Antibody variants against the cell division protein BolA

The target is the bacterial cell division protein BolA. Its site combines a helical face with neighbouring strands and loops, and the binder is an antibody Fv made of VH and VL.

Target sequence: MTADNIRQKLEEAFKPELIEIIDHSAAHAGHAGNKGGGHFHVTLVSTQFEGKSLVQRHQLVYQALGDMMKDEIHALGINALTPSENS

Starting Fv: VH: QVQLQQSGPRLVRPSQTLSLTCAISGDSINSKDYLWSWIRQSPSRGLEWLGRTTFFKSWDNDYAVSVKSRITVNPDTSRNQFTLQLNSVTPEDTALYYCARHTYVNGYLHSDFAYWGQGTLVTVSS VL: QSALTQPASVSGSPGQSITISCTGTSSDVIRYISISWYQQHPDKAPKVLLYEVDERPSGVSSRFSGSKSGNTASLTISGLQAEDQADYHCSSLIYTFTVVFGGGTKLTVL

Predicted structure:
């Protein structure tokens, strides 16, 4: 399952205090050209985001997911927080 | 309504600095939901993204490799505007310059430029 | 040189469907994170038609649809109308989080 693979990669890369993955693919299935796959949202809380800009946090997540971003993931919403931003 | 209004000189001599301003009305430049870009268009290269400024806790800039040695994008929160500075211009920098807003909503990095300035044709010539 | 290749021109008749392709020049160097499409009429700024491959902003006709397979994104315009005659540009946020545009496609409605 794509969501399980996303979870595994993000847990290895960030060792997050919190990780939530939502598969939004069914909500997007009605759009023209959309075949109902590859739309996810992740929430991560990790010290690895300390000192990182918005763009840098996205870069770190995309690097951890690697080739999944090319094929299995069409759209990814990312809420990447530090522990202090989550309190 | 959000509007982007451009200003700046339309003729610049080679080796000088091209300077343009994009004033924003209807929203705040330091909103966490947006990224603010400069894009240019010429017959030879088409649309070419130059760079952006982004506010997330602090200001951060990203630039296209082709211009990064010569470009600065500066936000000005007191005037709710951002500027383009392109140093050491040549006739190859002659183009129609646009500012544009890139949307970031609900954790998705949306690569949409939904709002554009009116465009400024800048000629680099002696 | 553009990292995204589009055909220089396409044409179609009113009522037909046409497809414009946007192909990355190297999948090993450039990963296309987000694909968007723009329509541009003469002397106007580009107008966004699609973002995130297939998401359509409010106010954009459902005749415009998008897809992606491998390193190629496609814009499909169904029920072609005279006002669709314009230039069409694809764009991507790439893995370095910079933006690239395709070379553009001139659509002629016959």
């Amino acid at each position: 399952m794509t969501a399980d693979n996303i979870r595994q990669k993000l847990e290895e890369a960030f060792k997050p205090e919190l990780i939530e993955i939502i598969d939004h693919s069914a909500a997007h299935a009605g759009h023209a050209g959309n075949k109902g796959g590859g739309h996810f949202h992740v929430t991560l809380v990790s010290t690895q985001f300390e000192g990182k800009s918005l763009v840098q946090r996205h870069q770190l997540v995309y690097q951890a997911l690697g080739d999944m971003m090319k094929d299995e993931i069409h759209a990814l919403g990312i809420n990447a927080l530090t522990p202090s931003e989550n309190s | 309504q959000v509007q982007l209004q451009q200003s700046g000189p339309r003729l610049v001599r080679p080796s000088q600095t091209l300077s343009l301003t994009c004033a924003i009305s209807g929203d705040s430049i330091n909103s966490k939901d947006y990224l603010w870009s400069w894009i240019r268009q010429s017959p030879s290269r088409g649309l070419e993204w130059l760079g952006r400024t982004t506010f997330f806790k602090s200001w951060d800039n990203d630039y296209a490799v082709s211009v990064k040695s010569r470009i600065t994008v500066n936000p000005d929160t007191s005037r709710n505007q951002f500027t383009l500075q392109l140093n050491s211009v040549t006739p190859e920098d002659t183009a129609l310059y646009y500012c544009a807003r890139h949307t970031y909503v609900n954790g998705y990095l949306h690569s949409d430029f939904a709002y554009w300035g009116q465009g400024t044709l800048v000629t680099v010539s002696s | 040189q553009s990292a995204l290749t589009q055909p220089a021109s396409v044409s179609g008749s009113p009522g037909q469907s046409i497809t414009i392709s946007c192909t990355g020049t190297s999948s090993d160097v450039i990963r296309y994170i987000s694909i968007s499409w723009y329509q541009q009429h003469p002397d106007k700024a580009p107008k966004v038609l699609l973002y995130e491959v297939d998401e359509r902003p409010s106010g954009v006709s459902s005749r415009f649809s998008g897809s992606k397979s491998g390193n190629t994104a496609s814009l499909t315009i169904s029920g072609l109308q005279a006002e669709d005659q314009a230039d069409y540009h694809c764009s991507s946020l790439i893995y370095t989080f910079t933006v690239v545009f395709g070379g553009g496609t001139k659509l002629t409605v016959l």

None of these binders was made or assayed, so all structures and effects on binding are predictions. Numbering runs sequentially along each chain rather than by an antibody scheme. Binder residues are marked VH or VL, and unmarked residues belong to BolA. Each mutant is built from, and compared with, the parent, meaning the best design so far.

1. Q: What does VL Ser27Asn + VL Glu55Asp do? The serine grazes Lys70, while the glutamate lies against His28 and hydrogen-bonds to it. A: Affinity is expected to stay about level, and the parent stands. The asparagine has no lasting partner, and the shorter aspartate only brushes His28 and His39, suggesting that the His28 bond contributes little.

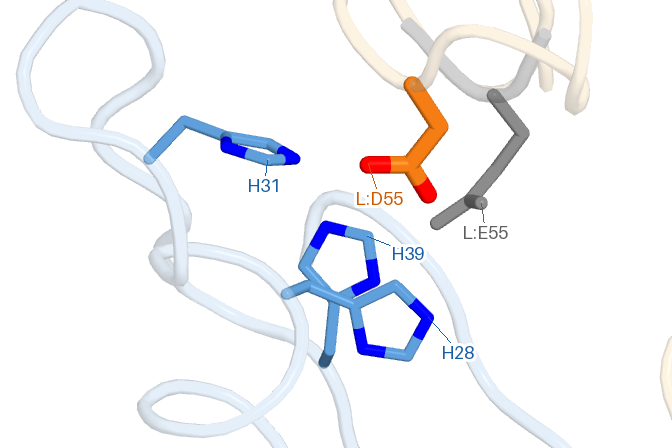
VL Glu55Asp is shown with the old side chain gray, the new one orange, and BolA's His28, His31 and His39 blue. In every panel, a dashed line is a polar contact in that particular model; a bond that most other predictions lack is treated as absent in the text.

2. Q: In CDR-H2, VH Asp60 hydrogen-bonds to Ser53. How does VH Asp60Glu fare? A: It is expected to enhance affinity and becomes the parent. The glutamate rests against Ser53 and bonds to the Leu54 backbone, which its extra methylene probably brings within reach. The gain comes although VH Tyr104 loses its bond to the Ile78 backbone.

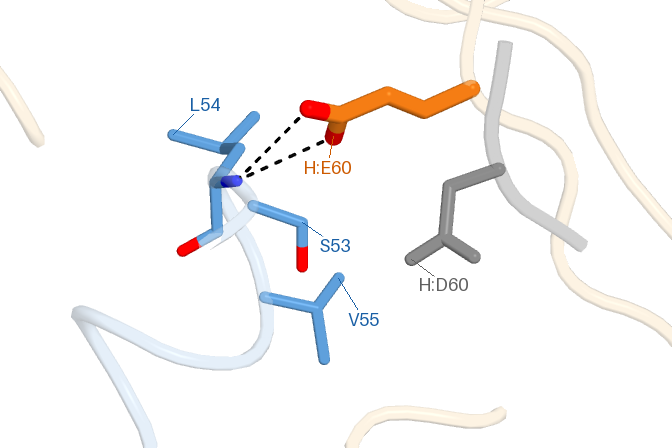
VH Asp60Glu appears beside Ser53, Leu54 and Val55.

3. Q: What follows from VL Ser34Gln, at a CDR-L1 position with no regular target contact? A: Little change in affinity is expected, so the serine stays. The glutamine skims Tyr62, His74 and Leu76, apparently too lightly to matter, while VH Glu60 settles against Leu54.

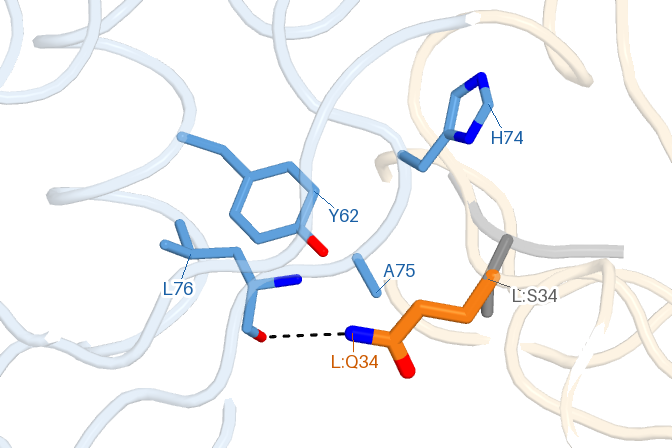
VL Ser34Gln is drawn with Tyr62, His74, Ala75 and Leu76.

4. Q: Consider VH Phe56Thr + VH Tyr108Asn + VL Glu52Asp. The phenylalanine covers Ser53, Leu54 and Arg57; the tyrosine, in CDR-H3, lies along Ala75 to Gly77 and bonds to the Phe40 backbone; the glutamate touches Ala75. What happens? A: This mutant is expected to reduce affinity and is set aside. The threonine keeps only Leu54, the asparagine touches Gly77 and bonds to its backbone, and the aspartate retains Ala75 while its backbone bonds to His39. Lost nonpolar surface is a likely cause, though no single replacement can be blamed.

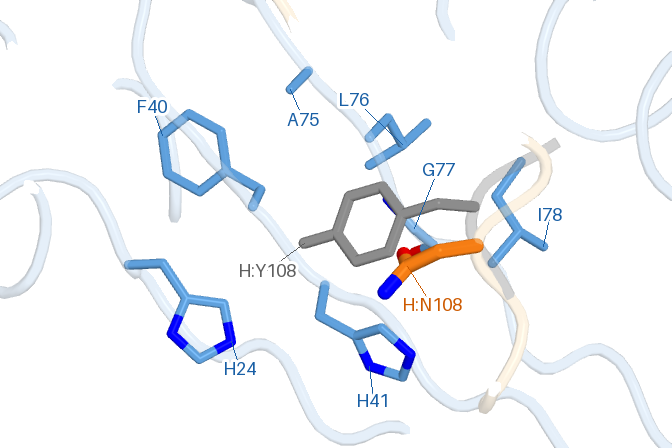
VH Tyr108Asn is shown near Phe40, His41 and Ala75 to Ile78.

5. Q: VH Leu109 sits against His58, while VL Arg31 touches Lys70 and shares a backbone hydrogen bond with it. What of VH Leu109Ile + VL Arg31Gly? A: The pair is expected to enhance affinity, and both carry forward. The isoleucine meets Leu54 and His58, while the glycine lets go of BolA. VH Asp62 reaches Val55, and VH Tyr104 and VH Tyr108 bond to the Ile78 and Gly77 backbones, although some contacts with Ser53, His74 and Ala75 lapse. CDR-H3 may be seated better, through either replacement or both.

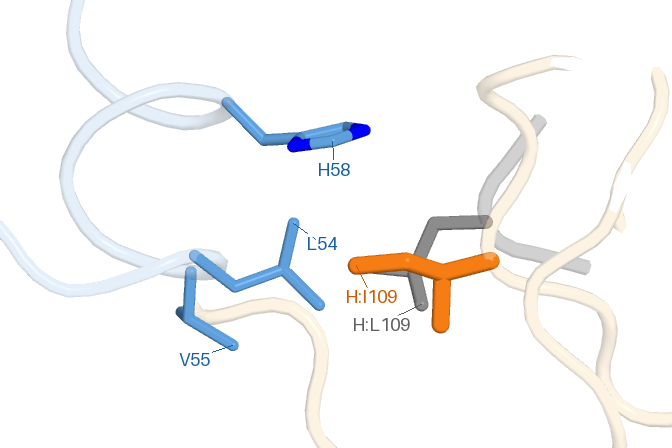
VH Leu109Ile appears with Leu54, Val55 and His58.

6. Q: VL Ile30, in CDR-L1, has no consistent partner. What does VL Ile30Arg do? A: Expected affinity hardly moves, and the parent is kept. The arginine grazes the like-charged Lys70, and VL Tyr95 leaves Tyr62 at no evident cost.

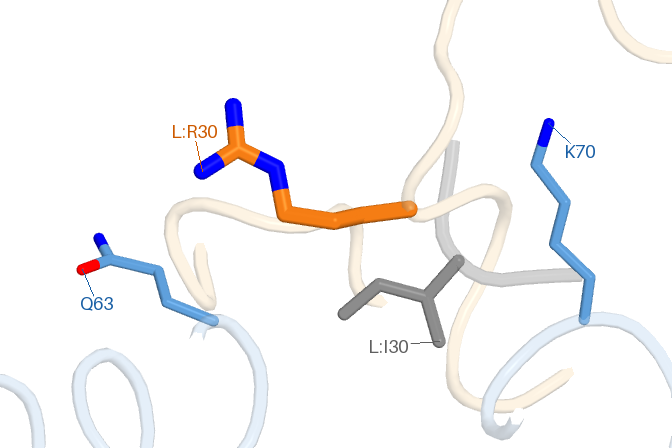
VL Ile30Arg is shown near Gln63 and Lys70, with the old binder overlaid on the new pose.

7. Q: Take VH Phe56Leu + VL Ile33Leu + VL Phe97Tyr. VH Phe56 contacts Leu54 and Arg57, VL Ile33 has no stable contact, and VL Phe97, in CDR-L3, nestles among Val55, His58, Gln59 and Tyr62. What results? A: The combination is expected to reduce affinity sharply and is dropped. No reliable bound arrangement emerges. An added hydroxyl might fit poorly in the VL Phe97 niche, or the VH ring might be missed, but the effects cannot be separated.

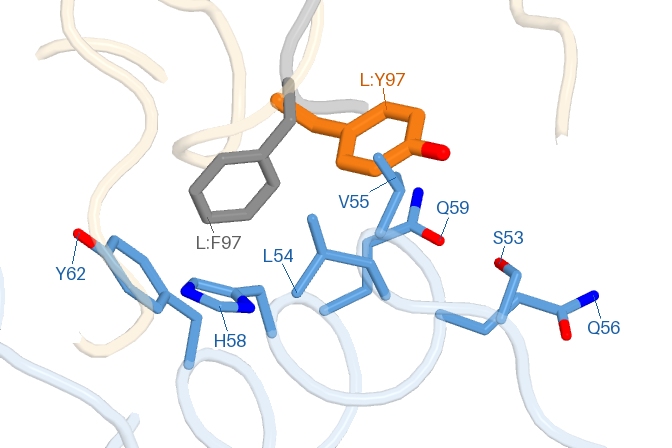
VL Phe97Tyr is overlaid on the earlier design's pose beside Val55, His58, Gln59 and Tyr62.

8. Q: In CDR-L2, VL Asp54 just brushes His31 and Ala32. How does VL Asp54Glu compare? A: It is expected to leave affinity much the same and is not kept. The glutamate forms a salt bridge with Lys35, which may barely repay the cost of taking both charges partly out of water.

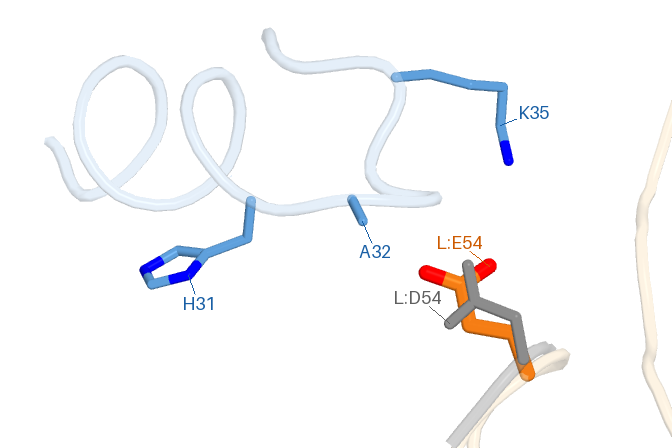
VL Asp54Glu is drawn with His31, Ala32 and Lys35.

9. Q: What comes of VH Phe56Trp + VL Tyr32Met + VL Tyr95His? VH Phe56 rests on Leu54 and Arg57, VL Tyr32 on Met69 and Lys70, and VL Tyr95 on Tyr62. A: Together they are expected to enhance affinity, giving a new parent. The tryptophan spans Ser53, Leu54 and Arg57, the methionine makes no lasting contact, and the histidine skims Gln59. The broader ring plausibly covers the helix end better, but its share is not isolated.

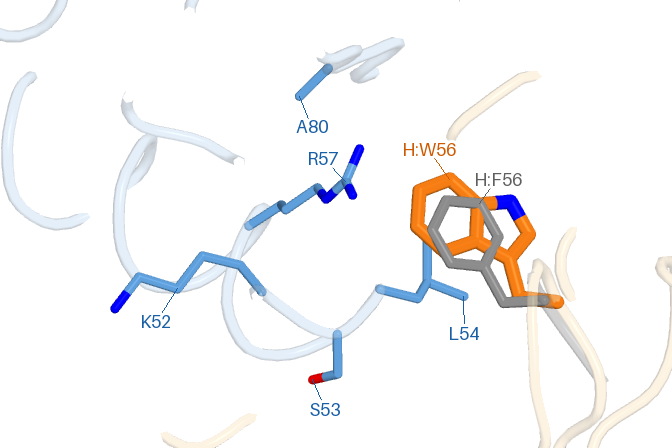
VH Phe56Trp appears with Lys52, Ser53, Leu54, Arg57 and Ala80.

10. Q: VH Arg52, in CDR-H2, lightly touches Val55. What is the effect of VH Arg52Glu? A: A large reduction in affinity is expected, so the arginine stays. The glutamate has no regular partner, and VH Tyr104 loses its Ile78 bond, while VL Ile33 gains Met69 and VL Lys68 bonds to the Lys70 backbone. These contacts do not explain so large a loss; perhaps reversing the charge unsettles the antibody's own loops.

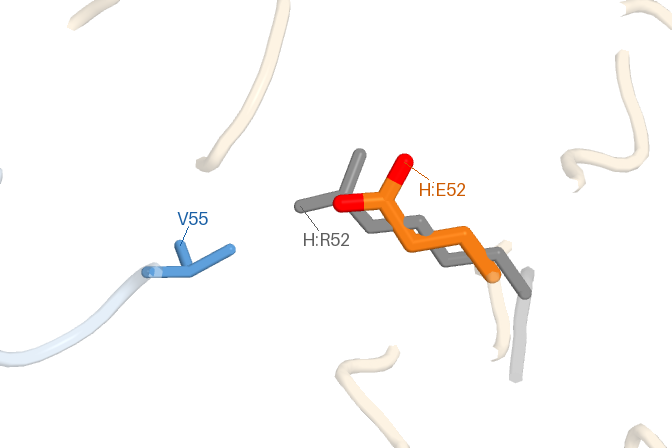
VH Arg52Glu is shown beside Val55.

11. Q: How does VH Lys57Thr + VH Gly107Leu + VL Phe97Ser fare? The lysine touches Glu85, the glycine's backbone bonds to His58 and the Ile78 backbone, and the phenylalanine occupies its helical niche. A: Affinity is expected to fall steeply, and the parent remains. The mutant cannot be placed on BolA with confidence. Leucine could obstruct the close backbone approach, and serine could leave the niche empty, though neither is tested alone.

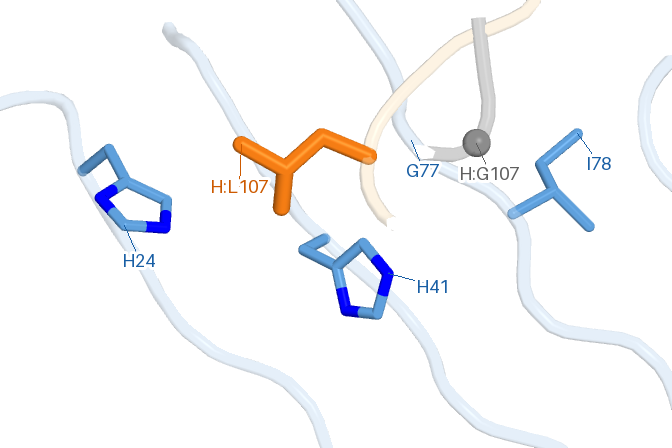
VH Gly107Leu is drawn with His24, His41, Gly77 and Ile78.

12. Q: In the current parent, VL Ile30 grazes Met69. What does VL Ile30Arg do here? A: No appreciable change in affinity is expected, and isoleucine is retained. The arginine brushes Gln63, trading one marginal contact for another.

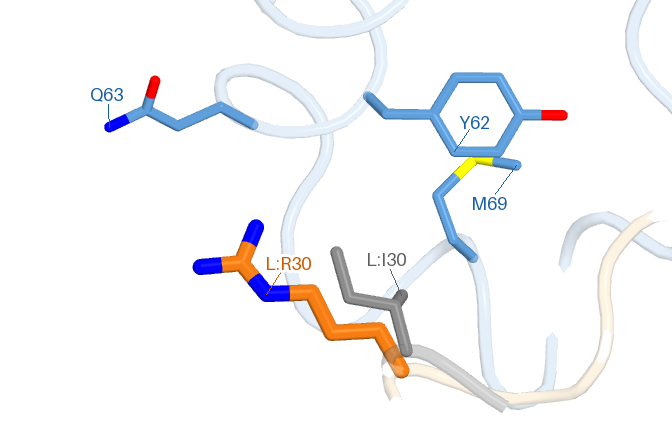
VL Ile30Arg appears near Tyr62, Gln63 and Met69.

13. Q: The backbone of VL Thr96, in CDR-L3, hydrogen-bonds to Gln59. What about VL Thr96Asp? A: The mutant is expected to bind about as well as the parent, which stays. The aspartate only skims Val55 and Gln59, so that bond seems dispensable.

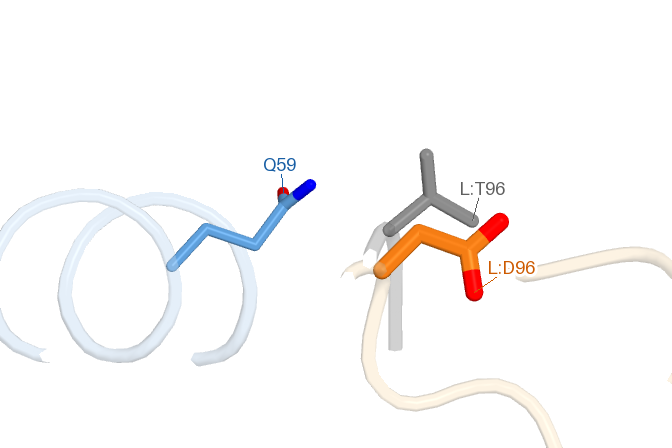
VL Thr96Asp is shown with Gln59.

14. Q: VH Tyr108 lies along Ala75, Leu76 and Gly77 and bonds to the Gly77 backbone. What follows from VH Tyr108Ile? A: This replacement is expected to enhance affinity and joins the parent. The isoleucine presses against Leu76 and Gly77 without the bond. Fewer contacts do not explain a gain, but a nonpolar, beta-branched residue may favor an extended backbone beside the target strand, as asparagine in mutant 4 would not.

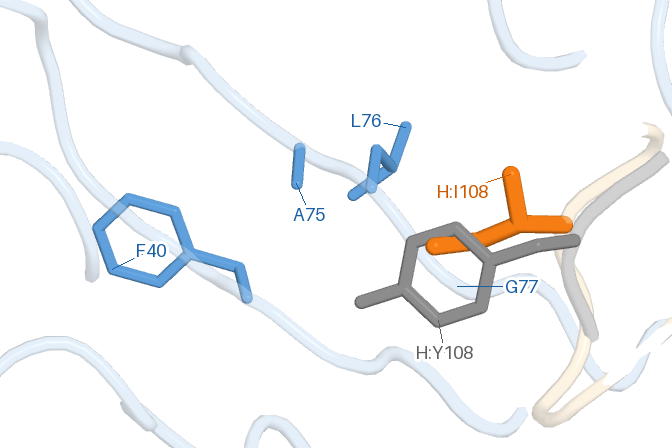
VH Tyr108Ile is drawn with Phe40, Ala75, Leu76 and Gly77.

15. Q: Consider VH Tyr104His + VL Phe97Ile. The tyrosine contacts Leu54 and His58 and bonds to the Ile78 backbone; the phenylalanine meets Val55, His58, Gln59 and Tyr62. What happens? A: The pair is expected to reduce affinity greatly and is discarded. The histidine keeps only Leu54 and the isoleucine only Val55. New contacts elsewhere, including a salt bridge from VH Lys57 to Glu85, apparently cannot replace the aromatic packing around His58.

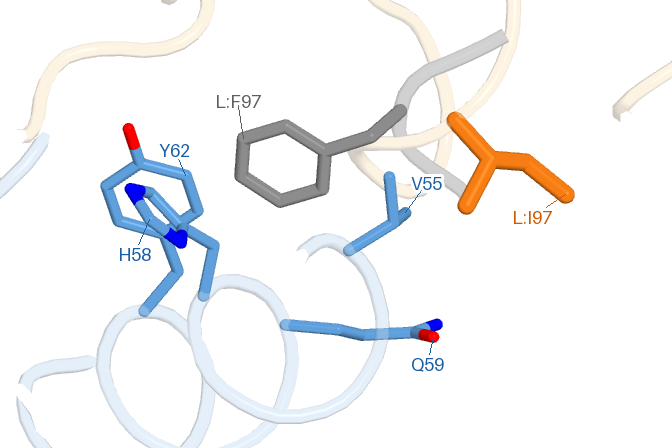
VL Phe97Ile appears among Val55, His58, Gln59 and Tyr62.

16. Q: VH Ile109 leans on His58. How does VH Ile109Pro compare? A: Much weaker affinity is expected, so the isoleucine stays. Proline still meets His58, but VH Tyr104 loses its Ile78 bond and VL Phe97 loses Gln59, while other residues pick up Glu85, Met69 and Gln59. Unlike leucine or isoleucine, proline locks the backbone and lacks an amide hydrogen, which probably distorts CDR-H3.

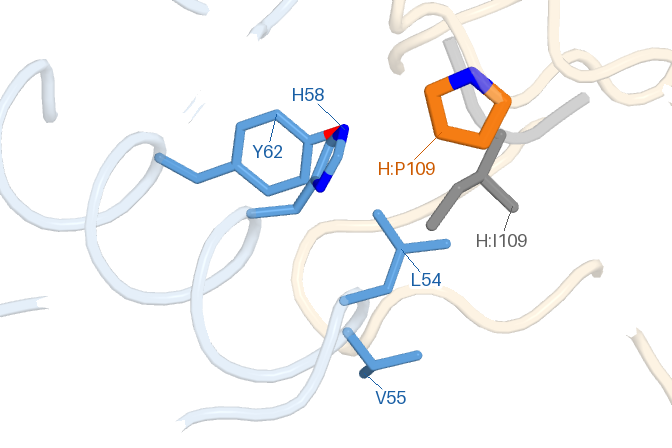
VH Ile109Pro is shown with Leu54, Val55, His58 and Tyr62.

17. Q: With VL Ile30 now resting against Tyr62, what does VL Ile30Arg do? A: Affinity is expected to be essentially unchanged, and the parent stands. The arginine finds no lasting partner, and VH Tyr104 and VH Gly107 lose their His58 contacts. The contacts do not explain why this costs so little.

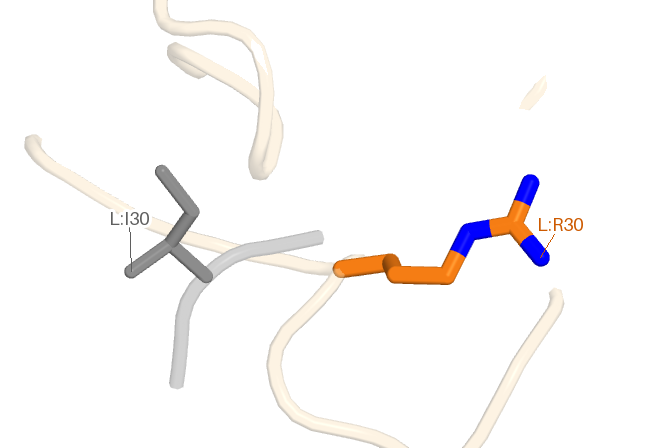
VL Ile30Arg is shown with the old binder overlaid on the new pose and no target residue near enough to draw.

The best design is mutant 14, which carries VH Phe56Trp + Asp60Glu + Tyr108Ile + Leu109Ile and VL Arg31Gly + Tyr32Met + Tyr95His. It is expected to bind far more strongly than the starting Fv, and its interface is modelled with confidence.

Final Fv: VH: QVQLQQSGPRLVRPSQTLSLTCAISGDSINSKDYLWSWIRQSPSRGLEWLGRTTFWKSWENDYAVSVKSRITVNPDTSRNQFTLQLNSVTPEDTALYYCARHTYVNGIIHSDFAYWGQGTLVTVSS VL: QSALTQPASVSGSPGQSITISCTGTSSDVIGMISISWYQQHPDKAPKVLLYEVDERPSGVSSRFSGSKSGNTASLTISGLQAEDQADYHCSSLIHTFTVVFGGGTKLTVL

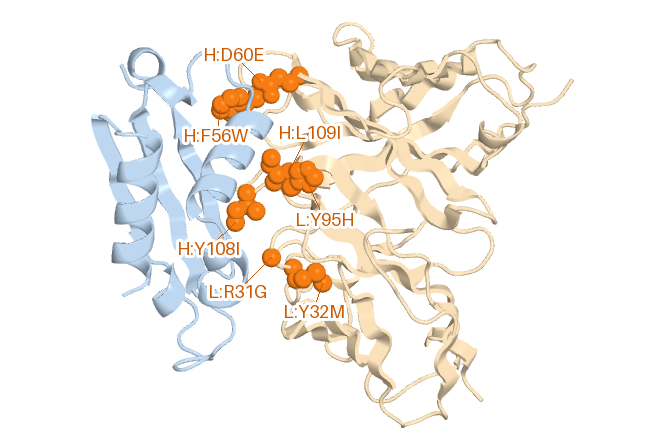
The whole complex shows BolA in pale blue and the Fv in pale orange, with side chains that differ from the start as orange spheres.

The predictions favor aromatic cover of BolA from Ser53 to Tyr62: VH Trp56 over Leu54 and Arg57, VH Tyr104 against Leu54 and His58, and VL Phe97 among Val55, His58, Gln59 and Tyr62. The evidence for these rings comes from combined replacements, whereas single ones support VH Glu60, which reaches the Leu54 backbone, and the branched, nonpolar VH Ile108 beside Leu76 and Gly77. The favored CDR-H3 also keeps VH Gly107 paired with the Ile78 backbone and the aliphatic VH Ile109 on His58.

The predictions disfavor proline at VH 109, glutamate in place of VH Arg52, and combinations that shrink the central rings, alter VL Phe97 or add bulk at VH 107. Polar replacements at VL 27, 30, 34, 54, 55 and 96 do little for expected affinity, even when they add a salt bridge.